Interviewer: How does a small binder grip a helical surface where exposed hydrophobic side chains lie beside charged ones? That is the problem this ESAT-6-like protein from Actinomycetes poses.

The target: MAGETSAQTSAMAEASRHVDNAGQALATIRGNIQQSIAATSSGYTSAAATLFRNTMTEWDGDFQKIIGGLERIREALTHTAKQYEATMEQERQSANQIASLLNGGGGI

The starting design, a 68-residue minibinder: SDEAIEALIEALEAQLSLVRDLKKNGMEELAEEAKRGAERIINALKDQDLSDDVRERYDILKKIYKRL

Backbone model:
Amino acid sequence: MAGETSAQTSAMAEASRHVDNAGQALATIRGNIQQSIAATSSGYTSAAATLFRNTMTEWDGDFQKIIGGLERIREALTHTAKQYEATMEQERQSANQIASLLNGGGGI
Amino acid sequence: SDEAIEALIEALEAQLSLVRDLKKNGMEELAEEAKRGAERIINALKDQDLSDDVRERYDILKKIYKRL
């Protein structure tokens, strides 16, 4: 029965939701900071504006690593779910093939 | 400007929430990457002249960072 793996499927779905939520939070933070950079040219001295811009450039590099890591986790979870579904479909196809052979052998 | 500082404070709050969420889900390597991002924001703010209200928020967030 397919029901015994439902706890594993629920855990994968929950982990995928947390990955999605984390990705959306990171995208929001990046967008807010990018807007602040665009708005800051008149509010800081040139030295302060340069430090701010350089800090955000380094942070953006770290942010891209986090996004890449989250995407790798999502792909692994998706791959695991597809393998489970393919296994269940293959079991069903095998049962149908056996039923077909029995019906054909019985003279229908 | 004060808008950039407020945005960095808000980003720091959200970043620390992300560190907490990643730790809760057992994603320790990503949590450490997120914590380094929080450290960069903390360092950017330490060199800035903060108002009294912003300084208090900054100090609270630094304590949270050290706990995580």
């Amino acid at each position: 029965m397919a029901g015994e793996t439902s706890a594993q499927t629920s855990a994968m779905a929950e982990a995928s939701r947390h990955v999605d939520n984390a990705g959306q939070a990171l995208a929001t933070i990046r967008g807010n900071i990018q807007q602040s950079i665009a708005a800051t040219s008149s509010g800081y001295t040139s030295a302060a504006a340069t430090l701010f811009r350089n800090t955000m450039t380094e942070w953006d590099g770290d942010f891209q690593k986090i996004i890449g890591g989250l995407e790798r986790i999502r792909e692994a979870l998706t791959h695991t779910a597809k393998q489970y579904e393919a296994t269940m479909e293959q079991e069903r196809q095998s049962a149908n093939q056996i039923a077909s052979l029995l019906n054909g052998g019985g003279g229908i | 400007s004060d808008e950039a500082i407020e945005a960095l404070i808000e980003a720091l709050e959200a970043q620390l929430s992300l560190v907490r969420d990643l730790k809760k889900n057992g994603m320790e390597e990503l949590a450490e990457e997120a914590k380094r991002g929080a450290e960069r924001i903390i360092n950017a703010l330490k060199d800035q002249d903060l108002s009294d209200d912003v300084r208090e928020r900054y100090d609270i967030l630094k304590k949270i960072y050290k706990r995580l």

Designer: It has to cover the greasy patches without stranding polar groups away from water or a partner. No binder here has been made or tested; structures and binding effects alike are predictions.

Interviewer: Give me a call on the binder mutant with p.Ala14Glu, p.Leu22Thr and p.Arg40Trp: keep, cut or indifferent?

Designer: Cut; predicted binding worsens. In the starting design, Arg40 on the binder's second helix forms salt bridges with target Glu58 and Asp62, which tryptophan cannot do. Glu14 also brings charge to where alanine meets target Ile29. Either could hurt, but the mutant has no reliable pose to inspect.

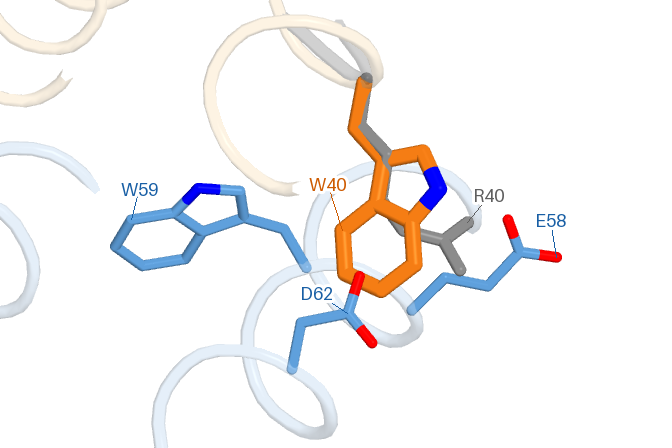
Binder p.Arg40Trp, overlaid on the earlier pose near target Glu58, Trp59 and Asp62, with the old side chain gray, the new one orange and target residues blue. Dashes in these pictures mark polar contacts in a single prediction; the text goes by what most predictions agree on, which may be fewer bonds.

Interviewer: How do p.Ser1Asp, p.Leu22His and p.Ala34Pro change binding?

Designer: They erode it in the prediction, leaving no dependable pose. All three original residues only graze the target, so lost contacts explain little. Proline at 34 may disrupt the binder's second helix.

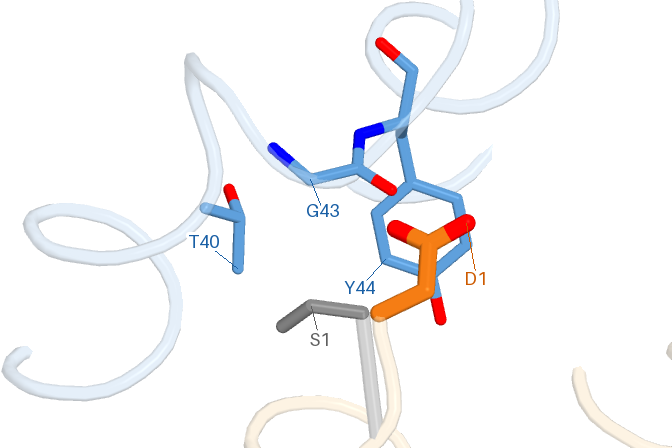
Binder p.Ser1Asp, overlaid on the earlier pose near target Thr40, Gly43 and Tyr44.

Interviewer: What would you expect p.Leu18Glu, p.Arg40His and p.Asp47Asn to do to binding strength?

Designer: Probably weaken it. Binder Leu18, on the first helix, rests against target Ala22 and Leu26, a poor home for a carboxylate. Histidine is shorter than arginine and mostly neutral, so the salt bridges probably go too. The placement is too uncertain to separate these effects.

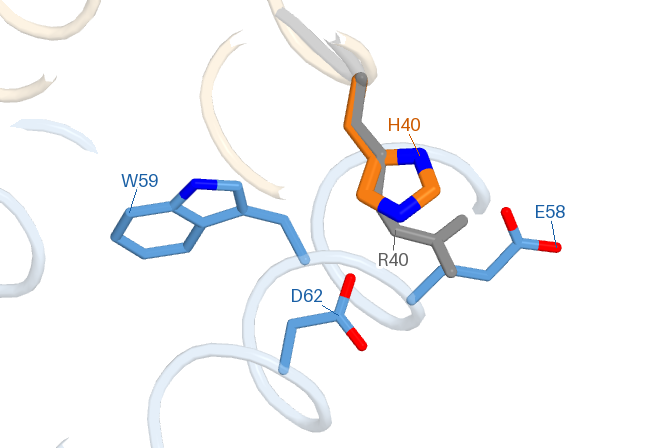
Binder p.Arg40His, overlaid on the earlier pose near target Glu58, Trp59 and Asp62.

Interviewer: How does p.Gln15Ile alone change affinity?

Designer: It lowers the predicted affinity, and no convincing pose emerges. Binder Gln15 lies against target Trp59. Isoleucine might seem a natural partner for that ring, but its branched shape may fit badly, and it cannot hydrogen-bond through its side chain.

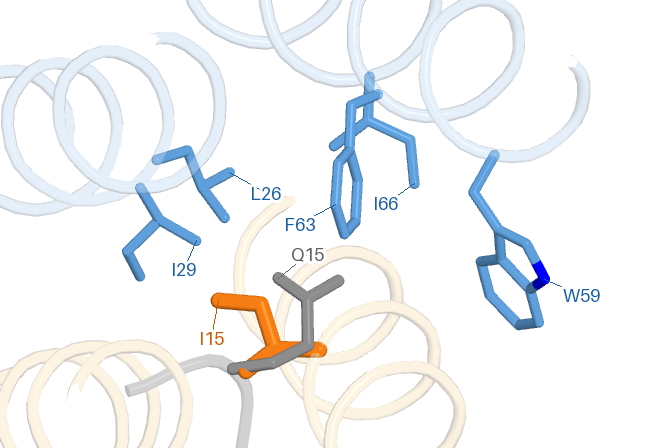
Binder p.Gln15Ile with target Leu26, Ile29, Trp59, Phe63 and Ile66.

Interviewer: How do p.Ser1Ala, p.Met27Leu and p.Gln48Gly look for binding?

Designer: Unremarkable, with modelled binding about unchanged, so the starting design remains the running best. In the binder's loop, Met27 sits against target Val19, whereas leucine just brushes Ala15 and Ile73. Binder Asn25 also loses its hydrogen bond to target His18, apparently at little net cost.

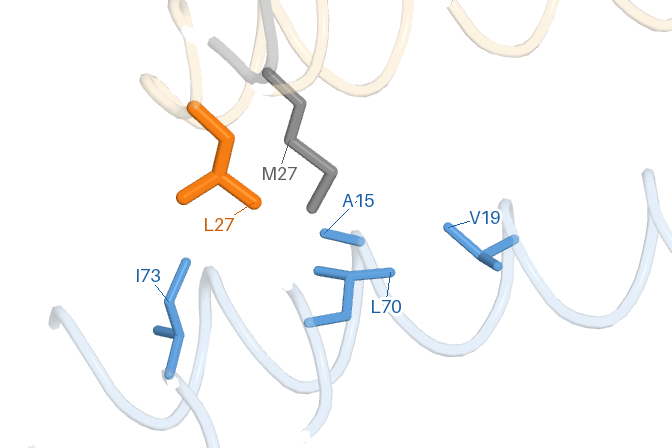
Binder p.Met27Leu with target Ala15, Val19, Leu70 and Ile73.

Interviewer: Is the mutant with p.Leu18Tyr, p.Leu22Ala and p.Leu30Phe a gain or a loss?

Designer: A predicted loss, with no settled pose. Binder Leu18 already meets target Ala22 and Leu26, and Leu30 fits against Gly69, Leu70 and Ile73. Aromatic rings may overfill those spaces, though neither is tried alone.

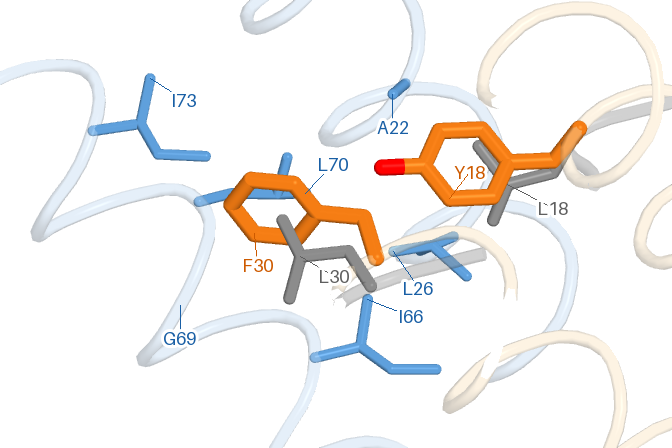
Binder p.Leu18Tyr and p.Leu30Phe, overlaid on the earlier pose near target Ala22, Leu26, Ile66, Gly69, Leu70 and Ile73.

Interviewer: Keep, cut or indifferent on p.Gln15Ser with p.Met27Phe?

Designer: Keep; predicted binding improves, making this the running best. Binder Ser15 hydrogen-bonds to target Trp59, where glutamine simply leaned on it. Phe27 extends methionine's contact with target Val19 to His18, Ala22, Leu70 and Ile73, its broad ring bridging the target's helices. Either substitution could be responsible.

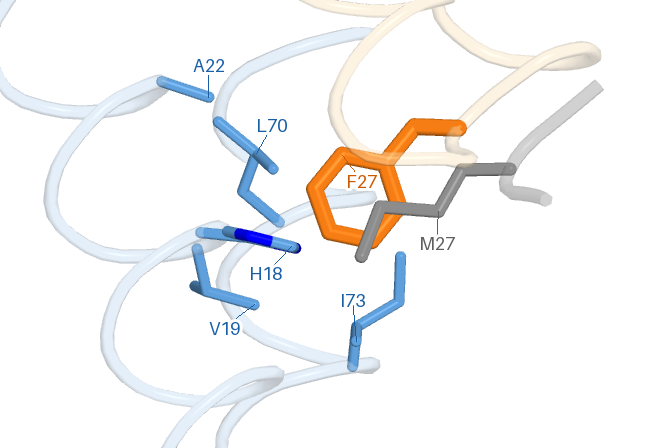
Binder p.Met27Phe with target His18, Val19, Ala22, Leu70 and Ile73.

Interviewer: Briefly, what do p.Phe27Pro, p.Arg36Glu and p.Arg40Phe do?

Designer: They sharply erode computed binding, and the pose becomes unreliable. Proline lacks the reach of the binder's Phe27 ring, Phe40 cannot form salt bridges, and Glu36 puts negative charge near target Asp62. All three are plausible liabilities.

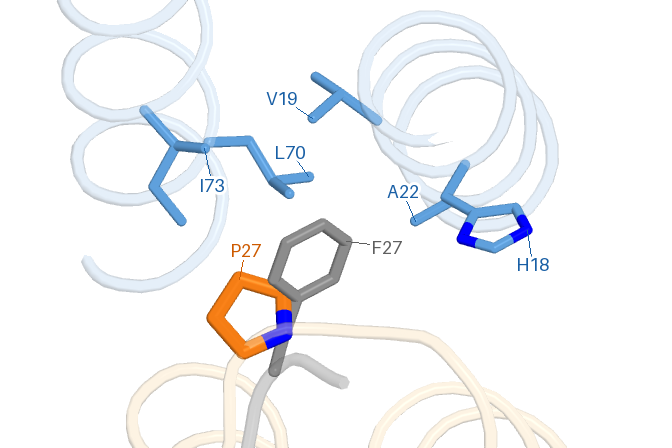
Binder p.Phe27Pro, overlaid on the earlier pose near target His18, Val19, Ala22, Leu70 and Ile73.

Interviewer: What do you expect from p.Ala7Ser, p.Arg40His and p.Gln48Asn?

Designer: Probably much weaker binding, with no trustworthy pose. Histidine again replaces the arginine that pairs with target Glu58 and Asp62. Serine also makes the binder's contact with target Phe52 more polar, and asparagine shortens the side chain touching Leu51.

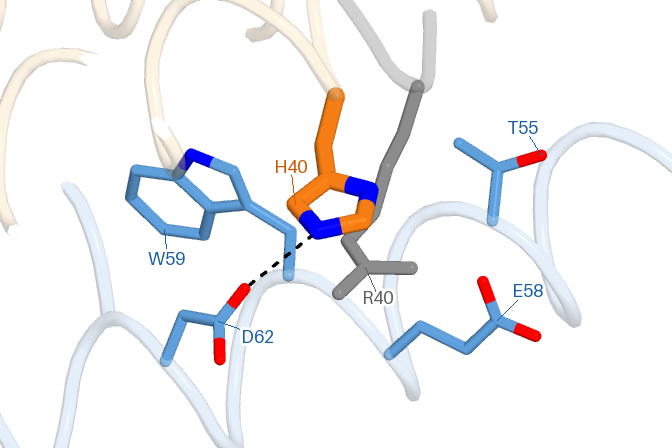
Binder p.Arg40His with target Thr55, Glu58, Trp59 and Asp62.

Interviewer: How do p.Leu22Phe and p.Gln48Arg change affinity?

Designer: They probably lower it. In the running best, binder Leu22 touches target Ile66 and Gln48 touches Leu51. Both replacements are larger, and one adds a positive charge, but without a credible pose the contacts cannot say which matters.

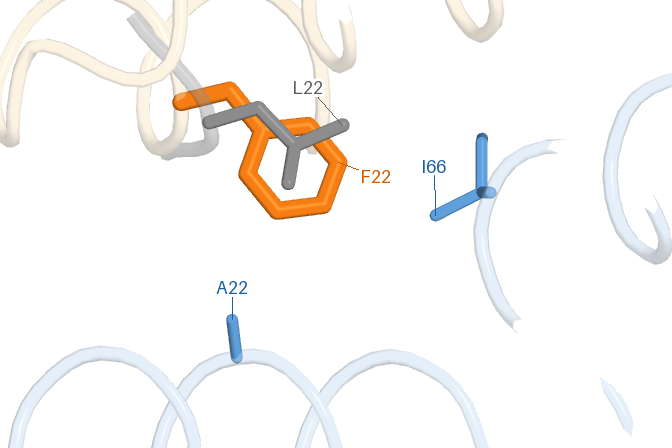
Binder p.Leu22Phe with target Ala22 and Ile66.

Interviewer: How do p.Phe27Met and p.Arg40Glu look?

Designer: Very poor; predicted binding deteriorates badly and the placement is uncertain. Returning to methionine gives up the binder's ring at 27, while Glu40 would face the like charges of target Glu58 and Asp62. Methionine is tolerated in the starting design, so I suspect the charge reversal more.

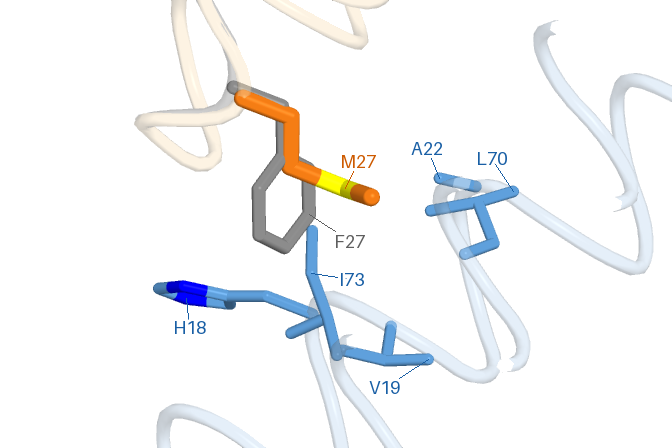
Binder p.Phe27Met, overlaid on the earlier pose near target His18, Val19, Ala22, Leu70 and Ile73.

Interviewer: Is p.Ala7Val a gain or a loss?

Designer: A predicted gain, and the new running best. Valine keeps alanine's contact with target Phe52 and also reaches Ser36, probably filling spare room beside the binder's first helix. Nearby, binder Glu3 now meets target Thr40, and Glu10 lies against Ile33 and hydrogen-bonds to Ser36. That seems to outweigh binder Gln48 easing away from target Leu51.

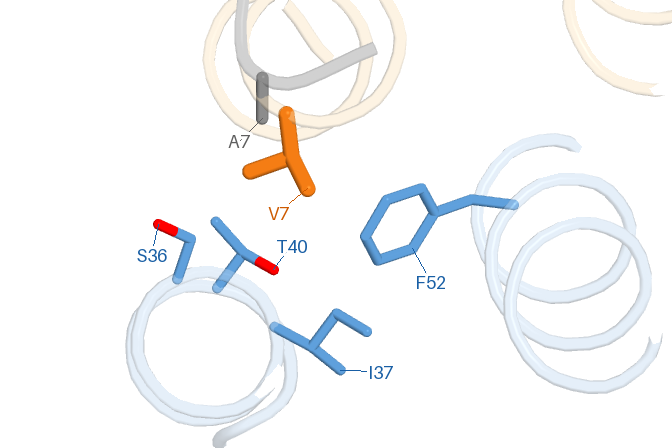
Binder p.Ala7Val with target Ser36, Ile37, Thr40 and Phe52.

Interviewer: Your call on p.Glu10Gln with p.Phe27Tyr?

Designer: Cut; modelled binding worsens. Binder Gln10 loses glutamate's hold on target Ile33 and Ser36. Tyr27 keeps Val19 and Ile73 but loses His18 and Leu70, perhaps because its hydroxyl sits awkwardly in a largely nonpolar patch.

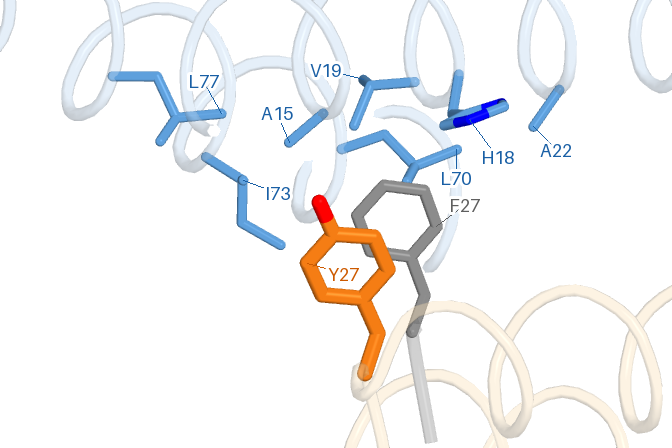
Binder p.Phe27Tyr with target Ala15, His18, Val19, Ala22, Leu70, Ile73 and Leu77.

Interviewer: How do p.Ser1Tyr, p.Asn25Thr and p.Leu30Asp change binding?

Designer: They erode it severely in the prediction, leaving no clear pose. Binder Leu30 covers target Ile66, Gly69 and Leu70, where burying an aspartate should be costly. The other substitutions put hydrogen bonds at risk, from binder Ser1 to target Tyr44 and from binder Asn25 to target His18.

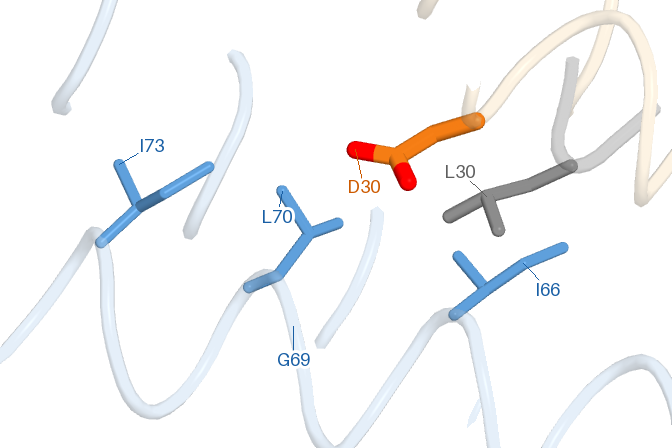
Binder p.Leu30Asp with target Ile66, Gly69, Leu70 and Ile73.

Interviewer: What should p.Leu8Phe and p.Arg36Ser do to binding strength?

Designer: Probably nothing much, so neither is carried forward. Binder Phe8 covers the same target residues as leucine: Phe52, Thr55 and Met56. Position 36 only skims target Asp62 either way. A new hydrogen bond from binder Glu3 to the backbone of target Ser41 brings no evident net benefit.

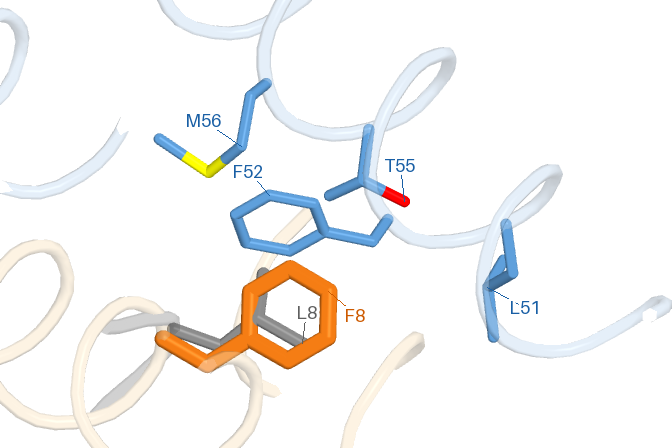
Binder p.Leu8Phe with target Leu51, Phe52, Thr55 and Met56.

Interviewer: How do p.Ala4Leu, p.Phe27Asp and p.Gln48Asp change affinity?

Designer: They probably lower it. Binder Leu4 adds target Thr40 to its Phe52 contact, but Asp27 scarcely reaches His18 and Ile73 and abandons Val19 and Leu70. A short, charged side chain seems a poor substitute for the ring. Binder Glu10 also loses its contacts with target Ile33 and Ser36.

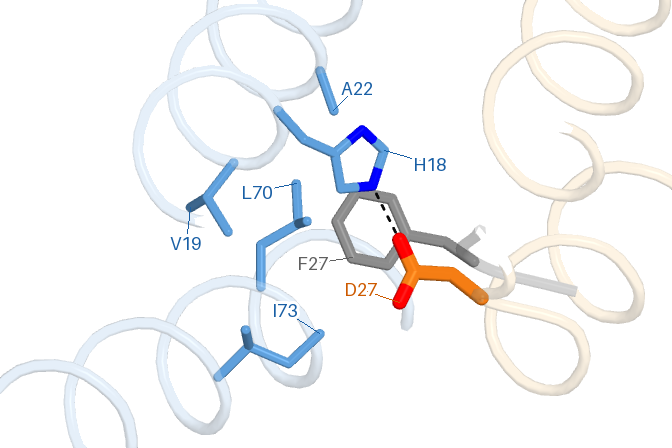
Binder p.Phe27Asp with target His18, Val19, Ala22, Leu70 and Ile73.

Interviewer: How do p.Ala4Glu, p.Leu22Phe and p.Gln48Glu look?

Designer: Promising: predicted binding improves, and all three enter the running best. Binder Glu4 reaches target Thr40 as well as Phe52. Phe22 settles against target Leu26 and Ile66, where leucine made only glancing contacts, while Glu48 remains marginal. Some contacts go, including binder Phe27 with target Leu70. The earlier loss with Phe22 may therefore reflect its Arg48 companion or the different background.

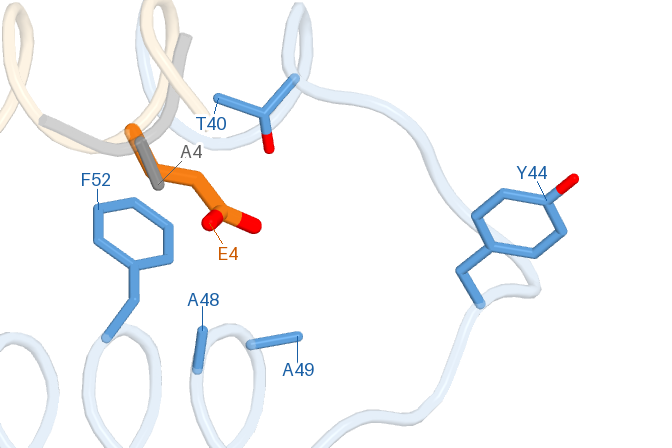
Binder p.Ala4Glu with target Thr40, Tyr44, Ala48, Ala49 and Phe52.

Interviewer: Gain or loss with p.Leu8Phe, p.Asn25Met and p.Glu33Leu?

Designer: A computed gain, so this becomes the running best. Binder Leu33 keeps glutamate's contacts with target Lys65 and Ile66 while removing a negative charge near Asp62. Met25 lies against target His18, which asparagine by now only grazes, and binder Phe27 regains target Leu70. Phe8 has the same partners as leucine and was in a neutral mutant before, so I suspect the other two, though nothing isolates them.

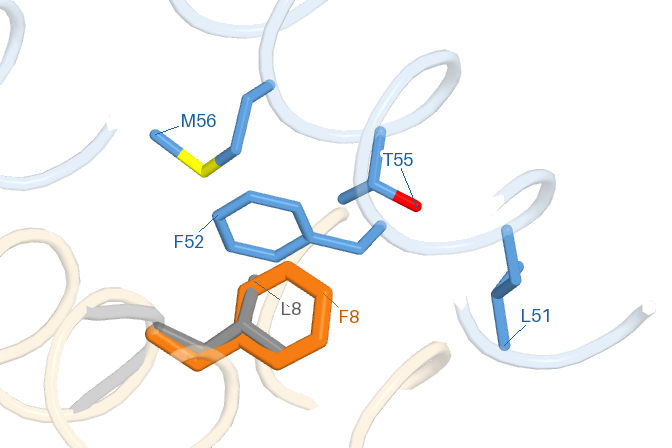
Binder p.Leu8Phe with target Leu51, Phe52, Thr55 and Met56.

Interviewer: Keep, cut or indifferent on p.Glu10Gln, p.Ala14Ser and p.Glu28Leu?

Designer: Indifferent; predicted binding is flat, and the running best stands. Binder Gln10 preserves the contact with target Ile33 and the hydrogen bond to Ser36, Ser14 still touches Ile29, and position 28 has no steady partner. Glutamine can evidently serve at 10 here, hinting that tyrosine was the trouble in their earlier pairing.

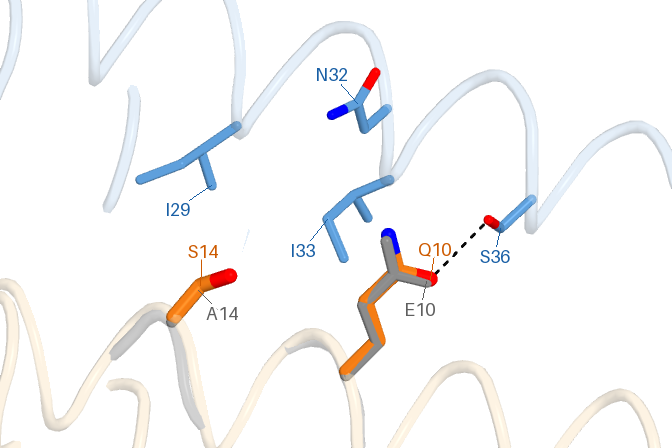
Binder p.Glu10Gln and p.Ala14Ser with target Ile29, Asn32, Ile33 and Ser36.

Interviewer: Which design comes out best overall?

Designer: The one combining p.Ala4Glu, p.Ala7Val, p.Leu8Phe, p.Gln15Ser, p.Leu22Phe, p.Asn25Met, p.Met27Phe, p.Glu33Leu and p.Gln48Glu. It is predicted to bind far better than the starting design, with a confidently modelled interface.

Its sequence: SDEEIEVFIEALEASLSLVRDFKKMGFEELAELAKRGAERIINALKDEDLSDDVRERYDILKKIYKRL

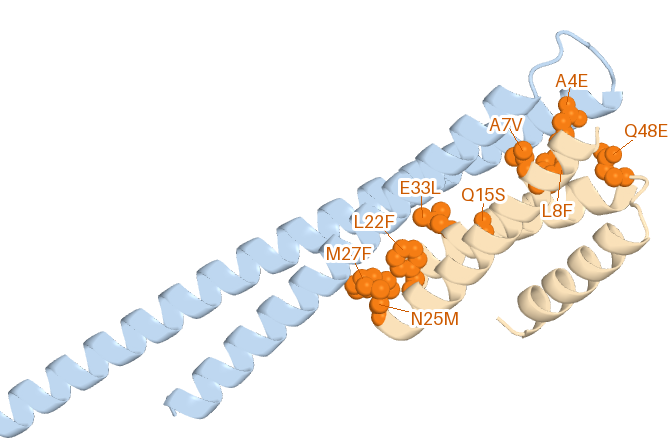
The final complex, with the target pale blue, the binder pale orange and side chains that differ from the start as orange spheres.

Interviewer: So what does this target want from a binder?

Designer: The predictions favor a long hydrophobic face with a few well-placed polar groups. At one end, binder Val7 and a leucine or phenylalanine at 8 cover target Phe52, with valine the only gain shown in isolation. In the middle, binder Leu18 and Phe22 meet target Leu26, while Ile41 touches Trp59. At the other end, binder Phe27 spans target Val19, Leu70 and Ile73, supported by Met25 on His18, Leu30 on Gly69 and Leu70, and Leu33 on Ile66.

For polar contacts, they favor binder Ser15 bonding to target Trp59, glutamate or glutamine at 10 bonding to Ser36, and Arg40 pairing with Glu58 and Asp62. Every mutant replacing that arginine fares worse, although each carries other substitutions too. They disfavor isoleucine at binder position 15 and, less certainly, acids at 18, 27 or 30, aromatic rings at 18 or 30, tyrosine at 27, and proline in the contact loop or second helix.